Reading substitutions in a minibinder against a Card1 CARF domain-containing protein

The target is a Card1 CARF domain-containing protein from the Bacteroidota/Chlorobiota group, possibly a single domain of it: MNEIRYTENWIQLSRSGEFEEAQELYFSKLLPEIIESFQNRFQDSFNNEDMLISILGFSPEPIILTAKAMKPSKHVIVTTGENKAVEEVLQKYLEDGYSIIRLNDESFLEMYKALKEQLILNNHSKIVVDITGGKKSMVASASIFAKDYACKIVYVDFTEYLQELRKPKPGTEVLNIVYNPNTDQPEIKLSE

The starting design is a 63-residue minibinder: HFSPEIKEAFKELKEVAEKIKKEIQREFFLNLIDDLKEEDDSPEDIMLIIQILYIFAASLVAQ

Predicted starting complex, target first:
């Protein structure tokens, strides 16, 4: 895969402590190419799935990447609070293509209830759950929900990590399929 | 700071997760277990989460 342009500029700004400039460069120059690269590599990871459920933590990028690769007809983002800066980035890249559910807390039960309500409201949808973000109790809840209701589980990871910056190398993002209900649930054959 | 019951439950979950054949799934569970130990959920919530994750992990081992 081609290296993302301006990666070295972004690294140098980050090393020198110019974090606001690094962030501006990332969103204006790097992220558009990262999105295009990710789409091209992972758009075929989705077949008949039409609904995406994402968990919003502190980073909008995994949600944007997954949504751009999947192109869901319905996208619900679950969060526990408000972060205007992060939500503005989501709006910029995803526009009208999502809705937000705000939970009262990060508990396992609140997350599971919210997901169950979405299943009921969308009972004919084939759901993908993106568990990259959020507190781990919410991630555990979403993972078990996906297993219970045969949803595909995906996770955005990376292949290179910049130890000195404590950040993934731009452009090395990958989509991991953690659970595919079509292949990871054995068919139980009754003896009759 | 975890009770003996919770420590044992984490150990049992880790043992079943280590038997998962697919590396992506196995590493997901092992990392989730480690991260759950660092969160400040109530003991009741942690125990419930471990028990449910055990069932999920065991189902992946069986395939």
């Amino acid at each position: 895969m081609n290296e993302i342009r301006y990666t070295e500029n972004w690294i140098q700004l980050s090393r020198s402590g110019e974090f606001e400039e690094a962030q501006e460069l990332y969103f204006s120059k790097l992220l558009p190419e990262i999105i295009e690269s990710f789409q091209n590599r992972f758009q075929d990871s989705f077949n008949n799935e039409d609904m995406l459920i994402s968990i919003l933590g502190f980073s909008p990028e995994p949600i944007i990447l997954t949504a751009k690769a999947m192109k869901p007809s319905k996208h619900v983002i679950v969060t526990t609070g408000e972060n205007k800066a992060v939500e503005e980035v989501l709006q910029k890249y995803l526009e009208d293509g999502y809705s937000i559910i705000r939970l009262n807390d990060e508990s396992f039960l609140e997350m599971y209830k919210a997901l169950k309500e979405q299943l009921i409201l969308n009972n004919h949808s084939k759901i993908v759950v993106d568990i990259t973000g959020g507190k781990k109790s919410m991630v555990a809840s979403a993972s078990i929900f996906a297993k219970d209701y045969a949803c595909k589980i995906v996770y955005v990871d990376f292949t290179e990590y910049l130890q000195e910056l404590r950040k993934p190398k731009p452009g090395t993002e990958v989509l991991n399929i953690v659970y595919n209900p079509n292949t990871d649930q054995p068919e139980i054959k009754l003896s009759e | 700071h975890f009770s003996p019951e919770i420590k044992e439950a984490f150990k049992e979950l880790k043992e079943v997760a280590e038997k998962i054949k697919k590396e992506i799934q196995r590493e997901f569970f092992l990392n989730l277990i480690d991260d759950l130990k660092e969160e400040d959920d109530s003991p009741e919530d942690i125990m419930l989460i471990i028990q449910i994750l055990y069932i999920f992990a065991a189902s992946l081992v069986a395939q």

The binder's second and third helices lie across a site that includes the target's hydrophobic F108, I131, A140, I144, V178 and Y179, along with its charged K135, K136 and D184. All structures and outcomes here are computed predictions, not measurements. Each variant is made from and compared with the baseline, the best design so far.

The first variant is I24R+F28G, in the second helix. The binder's I24 rests on target N176 and V178, and its F28 on I131, V139, S143 and V178. The predicted outcome for binding is a large decline, with no reliable placement of the binder. Lost hydrophobic packing is a likely cause, though the two effects cannot be separated.

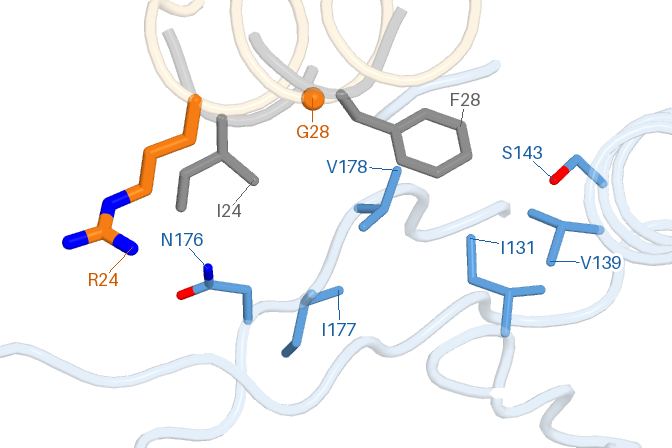
I24R+F28G is overlaid on the baseline pose near target I131, N176 and V178, with old side chains gray, new ones orange and target residues blue. The close-ups each come from a single predicted structure, whose polar contacts are dashed; the text counts only contacts that most of the models share.

L48A shortens a third-helix leucine that has no consistent target contact. The computed verdict is neutral, and the baseline stands. Alanine makes no lasting contact either, so there is probably little to lose here.

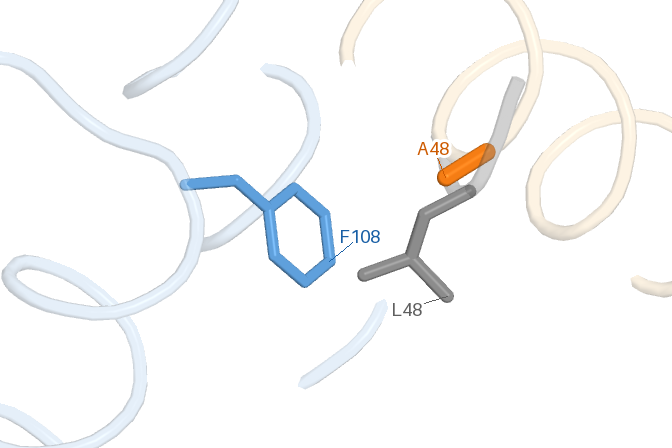
L48A is shown beside target F108.

F28R replaces just the ring that lies against target I131, V139, S143 and V178. Introducing it sharply lowers predicted affinity and leaves the pose uncertain. This largely nonpolar patch seems to need hydrophobic bulk, which neither arginine nor the earlier glycine supplies.

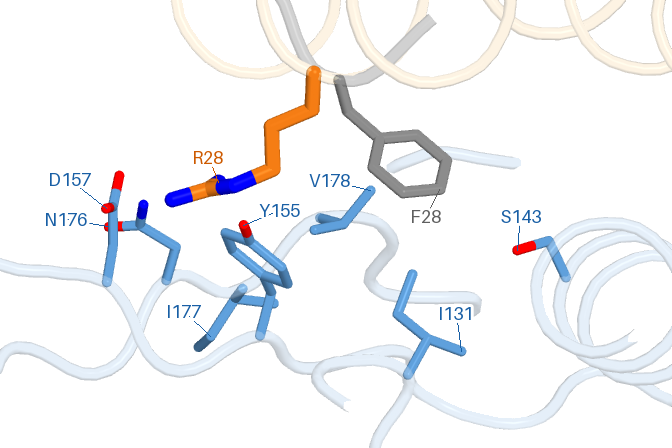
F28R is overlaid on the baseline pose near target I131, S143 and V178.

In D35W+F56S, the binder's D35 starts against target K136, and its F56 against S143, I144, K147, I153 and Y179. The modelled outcome is a decline. No dependable pose emerges; serine may leave the ring's broad footprint uncovered, or tryptophan may crowd the target lysine.

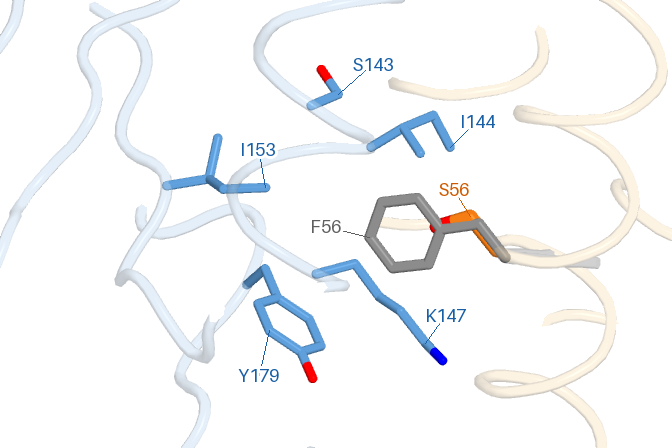
F56S is overlaid on the baseline pose near target I144, K147 and Y179.

L36V+E39Q alters two second-helix residues that touch target K136. The binder's E39 also contacts K135 and hydrogen bonds to the backbone of K136 and S137. The predicted verdict is strongly unfavorable, and the binder cannot be placed with confidence. Valine is shorter and less suited to helices, while neutral glutamine may accept backbone hydrogen bonds less strongly. Either could matter.

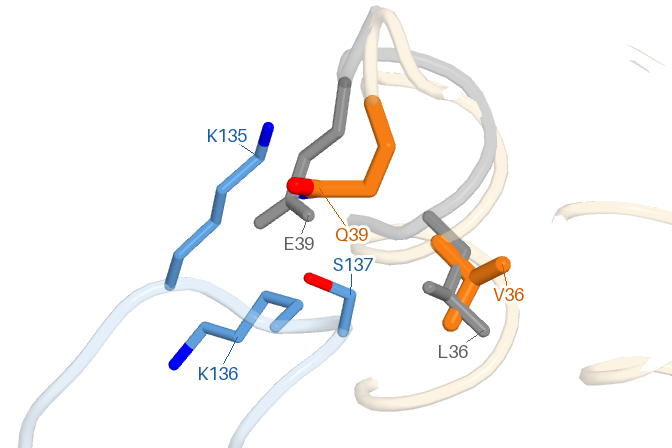
L36V+E39Q is overlaid on the baseline pose near target K135, K136 and S137.

K22M+Q25S+I52E+L53K spans two regions. The binder's loop residue K22 forms a salt bridge with target D184, and its Q25 hydrogen bonds to D184 and the V178 backbone. In the third helix, I52 meets target F108 and I144, while L53 meets A140 and I144. Introducing the set greatly lowers expected affinity. No trustworthy pose results, plausibly because polar links are lost just as charges arrive on a hydrophobic surface.

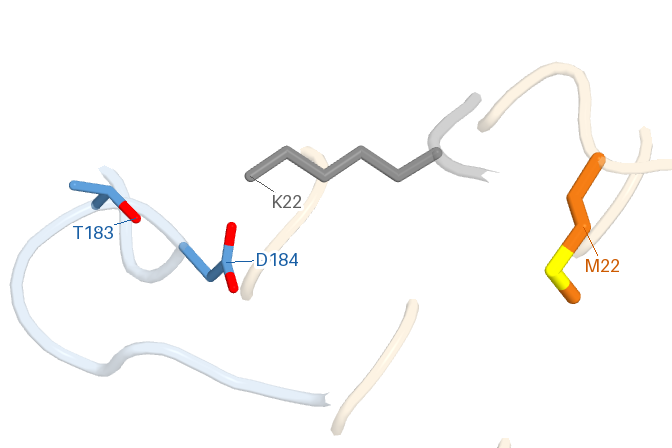
K22M is overlaid on the baseline pose near target T183 and D184.

K22R+I52G changes the lysine paired with target D184 and the isoleucine lying on target F108 and I144. The predicted outcome is a large improvement, and this becomes the baseline. R22 keeps the salt bridge and adds a hydrogen bond to the target's I177 backbone, while G52 only grazes I144. Binder L32 gains contact with target V139, and binder D41 a hydrogen bond to target S137. The arginine's extra bond or the room left by glycine could be responsible.

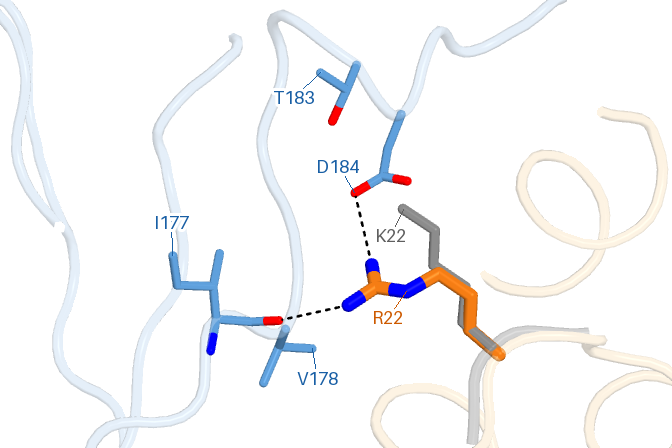
K22R is shown with target I177 and D184.

R22K reverts the arginine that reaches target I177 and D184. The computed verdict is favorable, and the variant becomes the baseline. K22 retains only the salt bridge, while binder D41 pairs with target K135 and binder D45 meets target S107. The arginine's extra bond thus appears dispensable. Since I52G is now the sole difference from the start, it accounts for the net gain, perhaps by letting the helices settle differently.

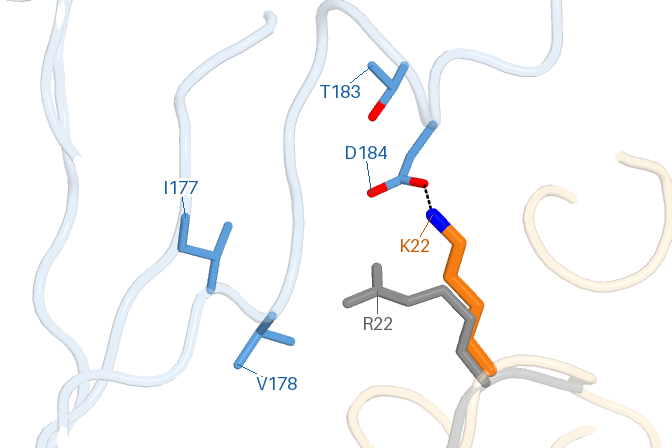
R22K is shown with target I177 and D184.

Next comes H1N+D41V+G52H+I55D. The binder's H1 has no regular partner, its loop residue D41 bonds to target K135 and S137, and its G52 and I55 skim target I144 and K147, respectively. Introducing these keeps predicted affinity about level, so none is retained. V41 just brushes S137, H52 rests on I144, N1 and D55 make no stable contact, and binder D45 loses its packing against target F108. Gains and losses may cancel.

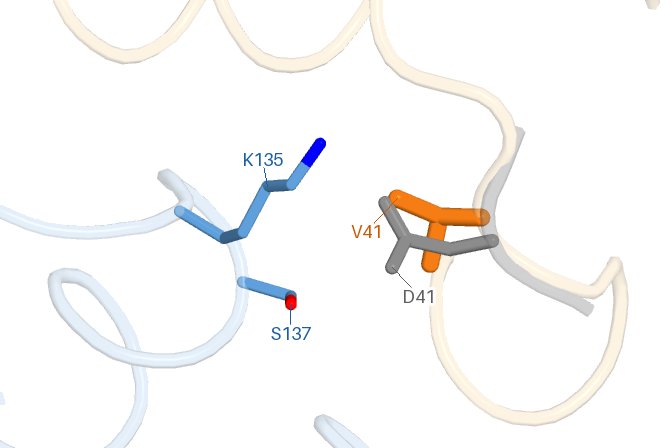
D41V is shown with target K135 and S137.

D41E+D45S+L53Y+F56L changes the same loop aspartate and three third-helix residues. Binder D45 contacts target S107 and F108, L53 covers A140 and I144, and F56 lies against S143, K147, I153 and Y179. The modelled outcome is a decline, and the binder sits differently. E41 disengages, S45 grazes target S137, Y53 moves to target K136 and V139, and L56 meets target S143 and V178. The reshaped helix face probably no longer matches its original patch.

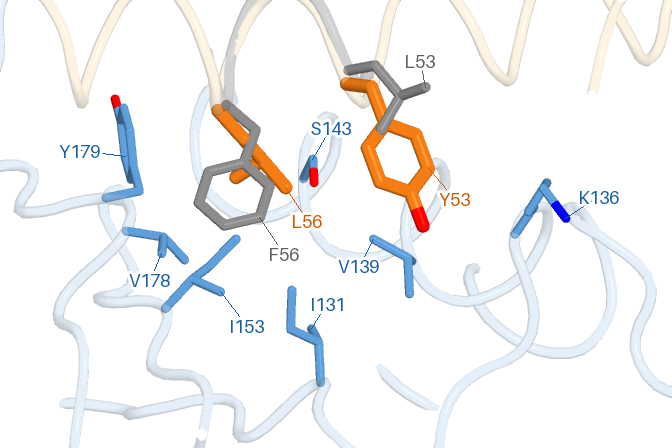
L53Y+F56L is shown near target K136, V139, S143 and V178, with the old binder overlaid on the new pose.

D41V+I46L+Q51P+I55D again replaces the partner of target K135 and S137, plus three third-helix residues with little or no target contact. The predicted verdict is favorable, and all four enter the baseline. V41 sits against target S137, the other three make no persistent contact, and binder E39 loses its contact with K135 and its bond to the S137 backbone. These contacts do not explain the gain, and proline ordinarily strains a helix.

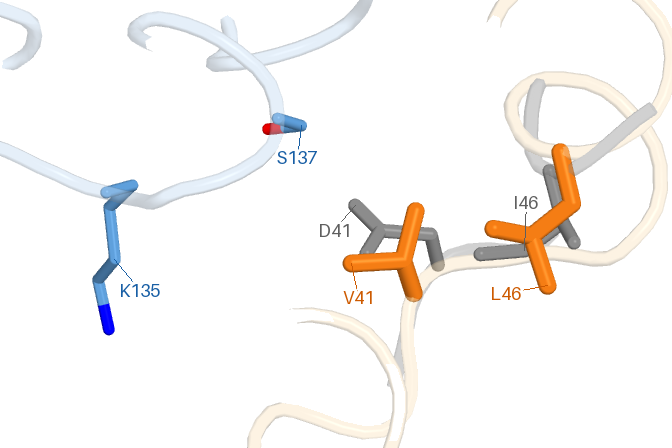
D41V+I46L is shown with target K135 and S137.

L53M+L60E replaces third-helix leucines that touch target I144 and Y179, respectively. Introducing the pair leaves expected affinity about the same, and the baseline stays. Both new residues keep those partners, suggesting that methionine and the carbon stem of glutamate can supply similar packing.

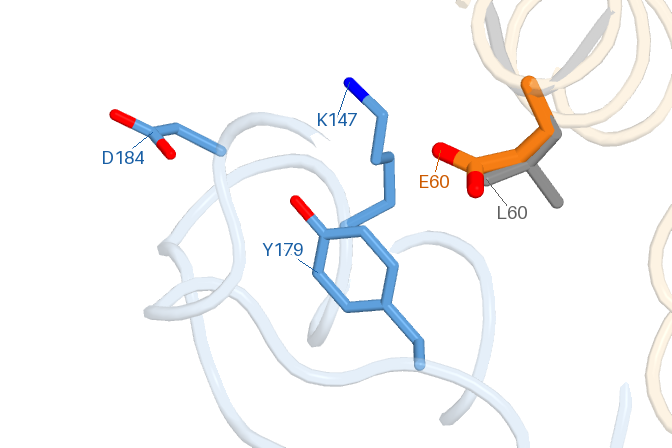
L60E is shown with target K147, Y179 and D184.

L36P changes the second-helix leucine lying against target K136. The computed outcome is a steep decline. Proline has no stable target contact, binder D35 loses its packing on K136, and binder E39 loses its bond to that residue's backbone. Lacking a backbone NH, proline may distort this stretch of helix as well as removing the leucine's contact.

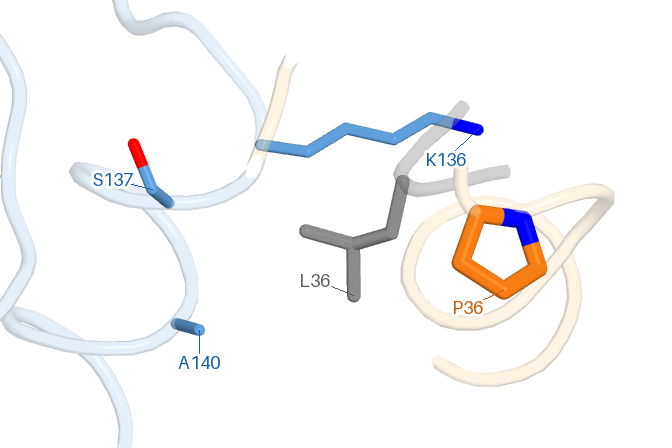
L36P is shown with target K136, S137 and A140.

Q63Y replaces the binder's C-terminal residue, which touches target D184 and hydrogen bonds to its backbone. The predicted verdict is neutral, so glutamine stays. Tyrosine bonds to the target's T183 backbone and lies against D184 and P186, apparently an even trade at the edge of the site.

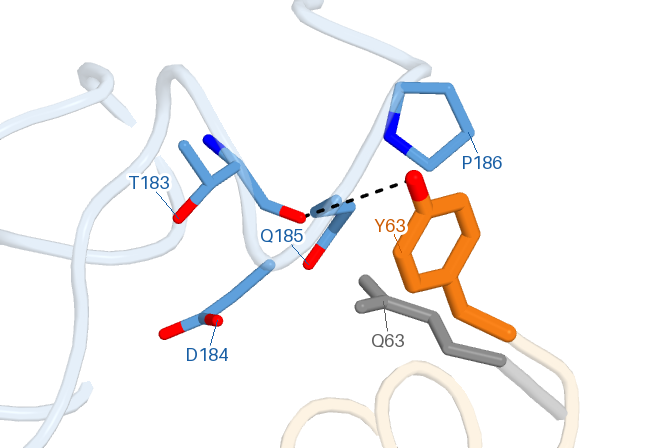
Q63Y is shown with target T183, D184 and P186.

L36Y puts an aromatic ring in place of the leucine on target K136. Introducing it greatly lowers modelled affinity. Tyrosine still touches K136, but binder L32 and D35 stop packing there, and binder F28 loses target S143. New backbone hydrogen bonds to K136 evidently do not compensate. Together with the valine and proline variants, this suggests that leucine's particular size and shape matter.

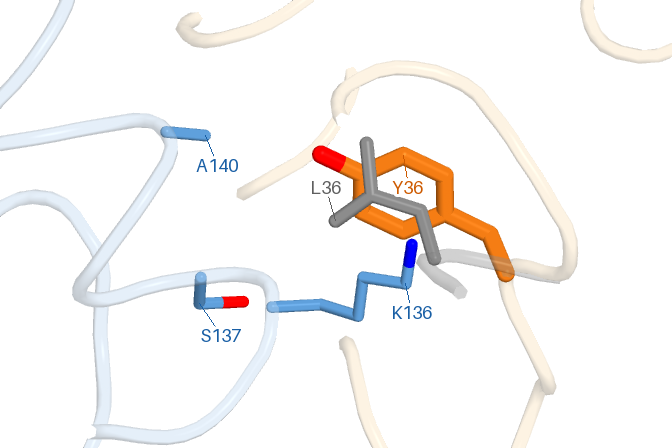
L36Y is shown with target K136, S137 and A140.

The best design carries D41V+I46L+Q51P+I52G+I55D, has a confidently modelled interface and is predicted to bind far better than the start: HFSPEIKEAFKELKEVAEKIKKEIQREFFLNLIDDLKEEDVSPEDLMLIIPGLYDFAASLVAQ

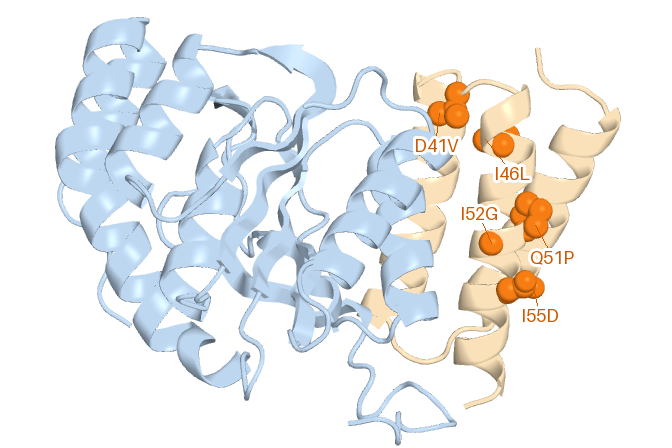
The final complex shows the target in pale blue and the binder in pale orange, with side chains that differ from the start as orange spheres.

Against this target, the predictions most clearly favor a hydrophobic ring at binder position 28, facing target I131 and V178, and leucine at 36, against target K136. With less direct support from combined substitutions, they favor keeping the binder's I24 and F56 for packing and its Q25 and E39 for hydrogen bonds to the target backbone. Lysine is preferred to arginine at 22, opposite target D184, and glycine to isoleucine at 52. Positions 41, 60 and 63 tolerate some change, and 53 accepts methionine. The predictions argue against arginine at 28, against proline or a bulky ring at 36 and, more tentatively, against charges at 52 and 53 or a smaller side chain at 56.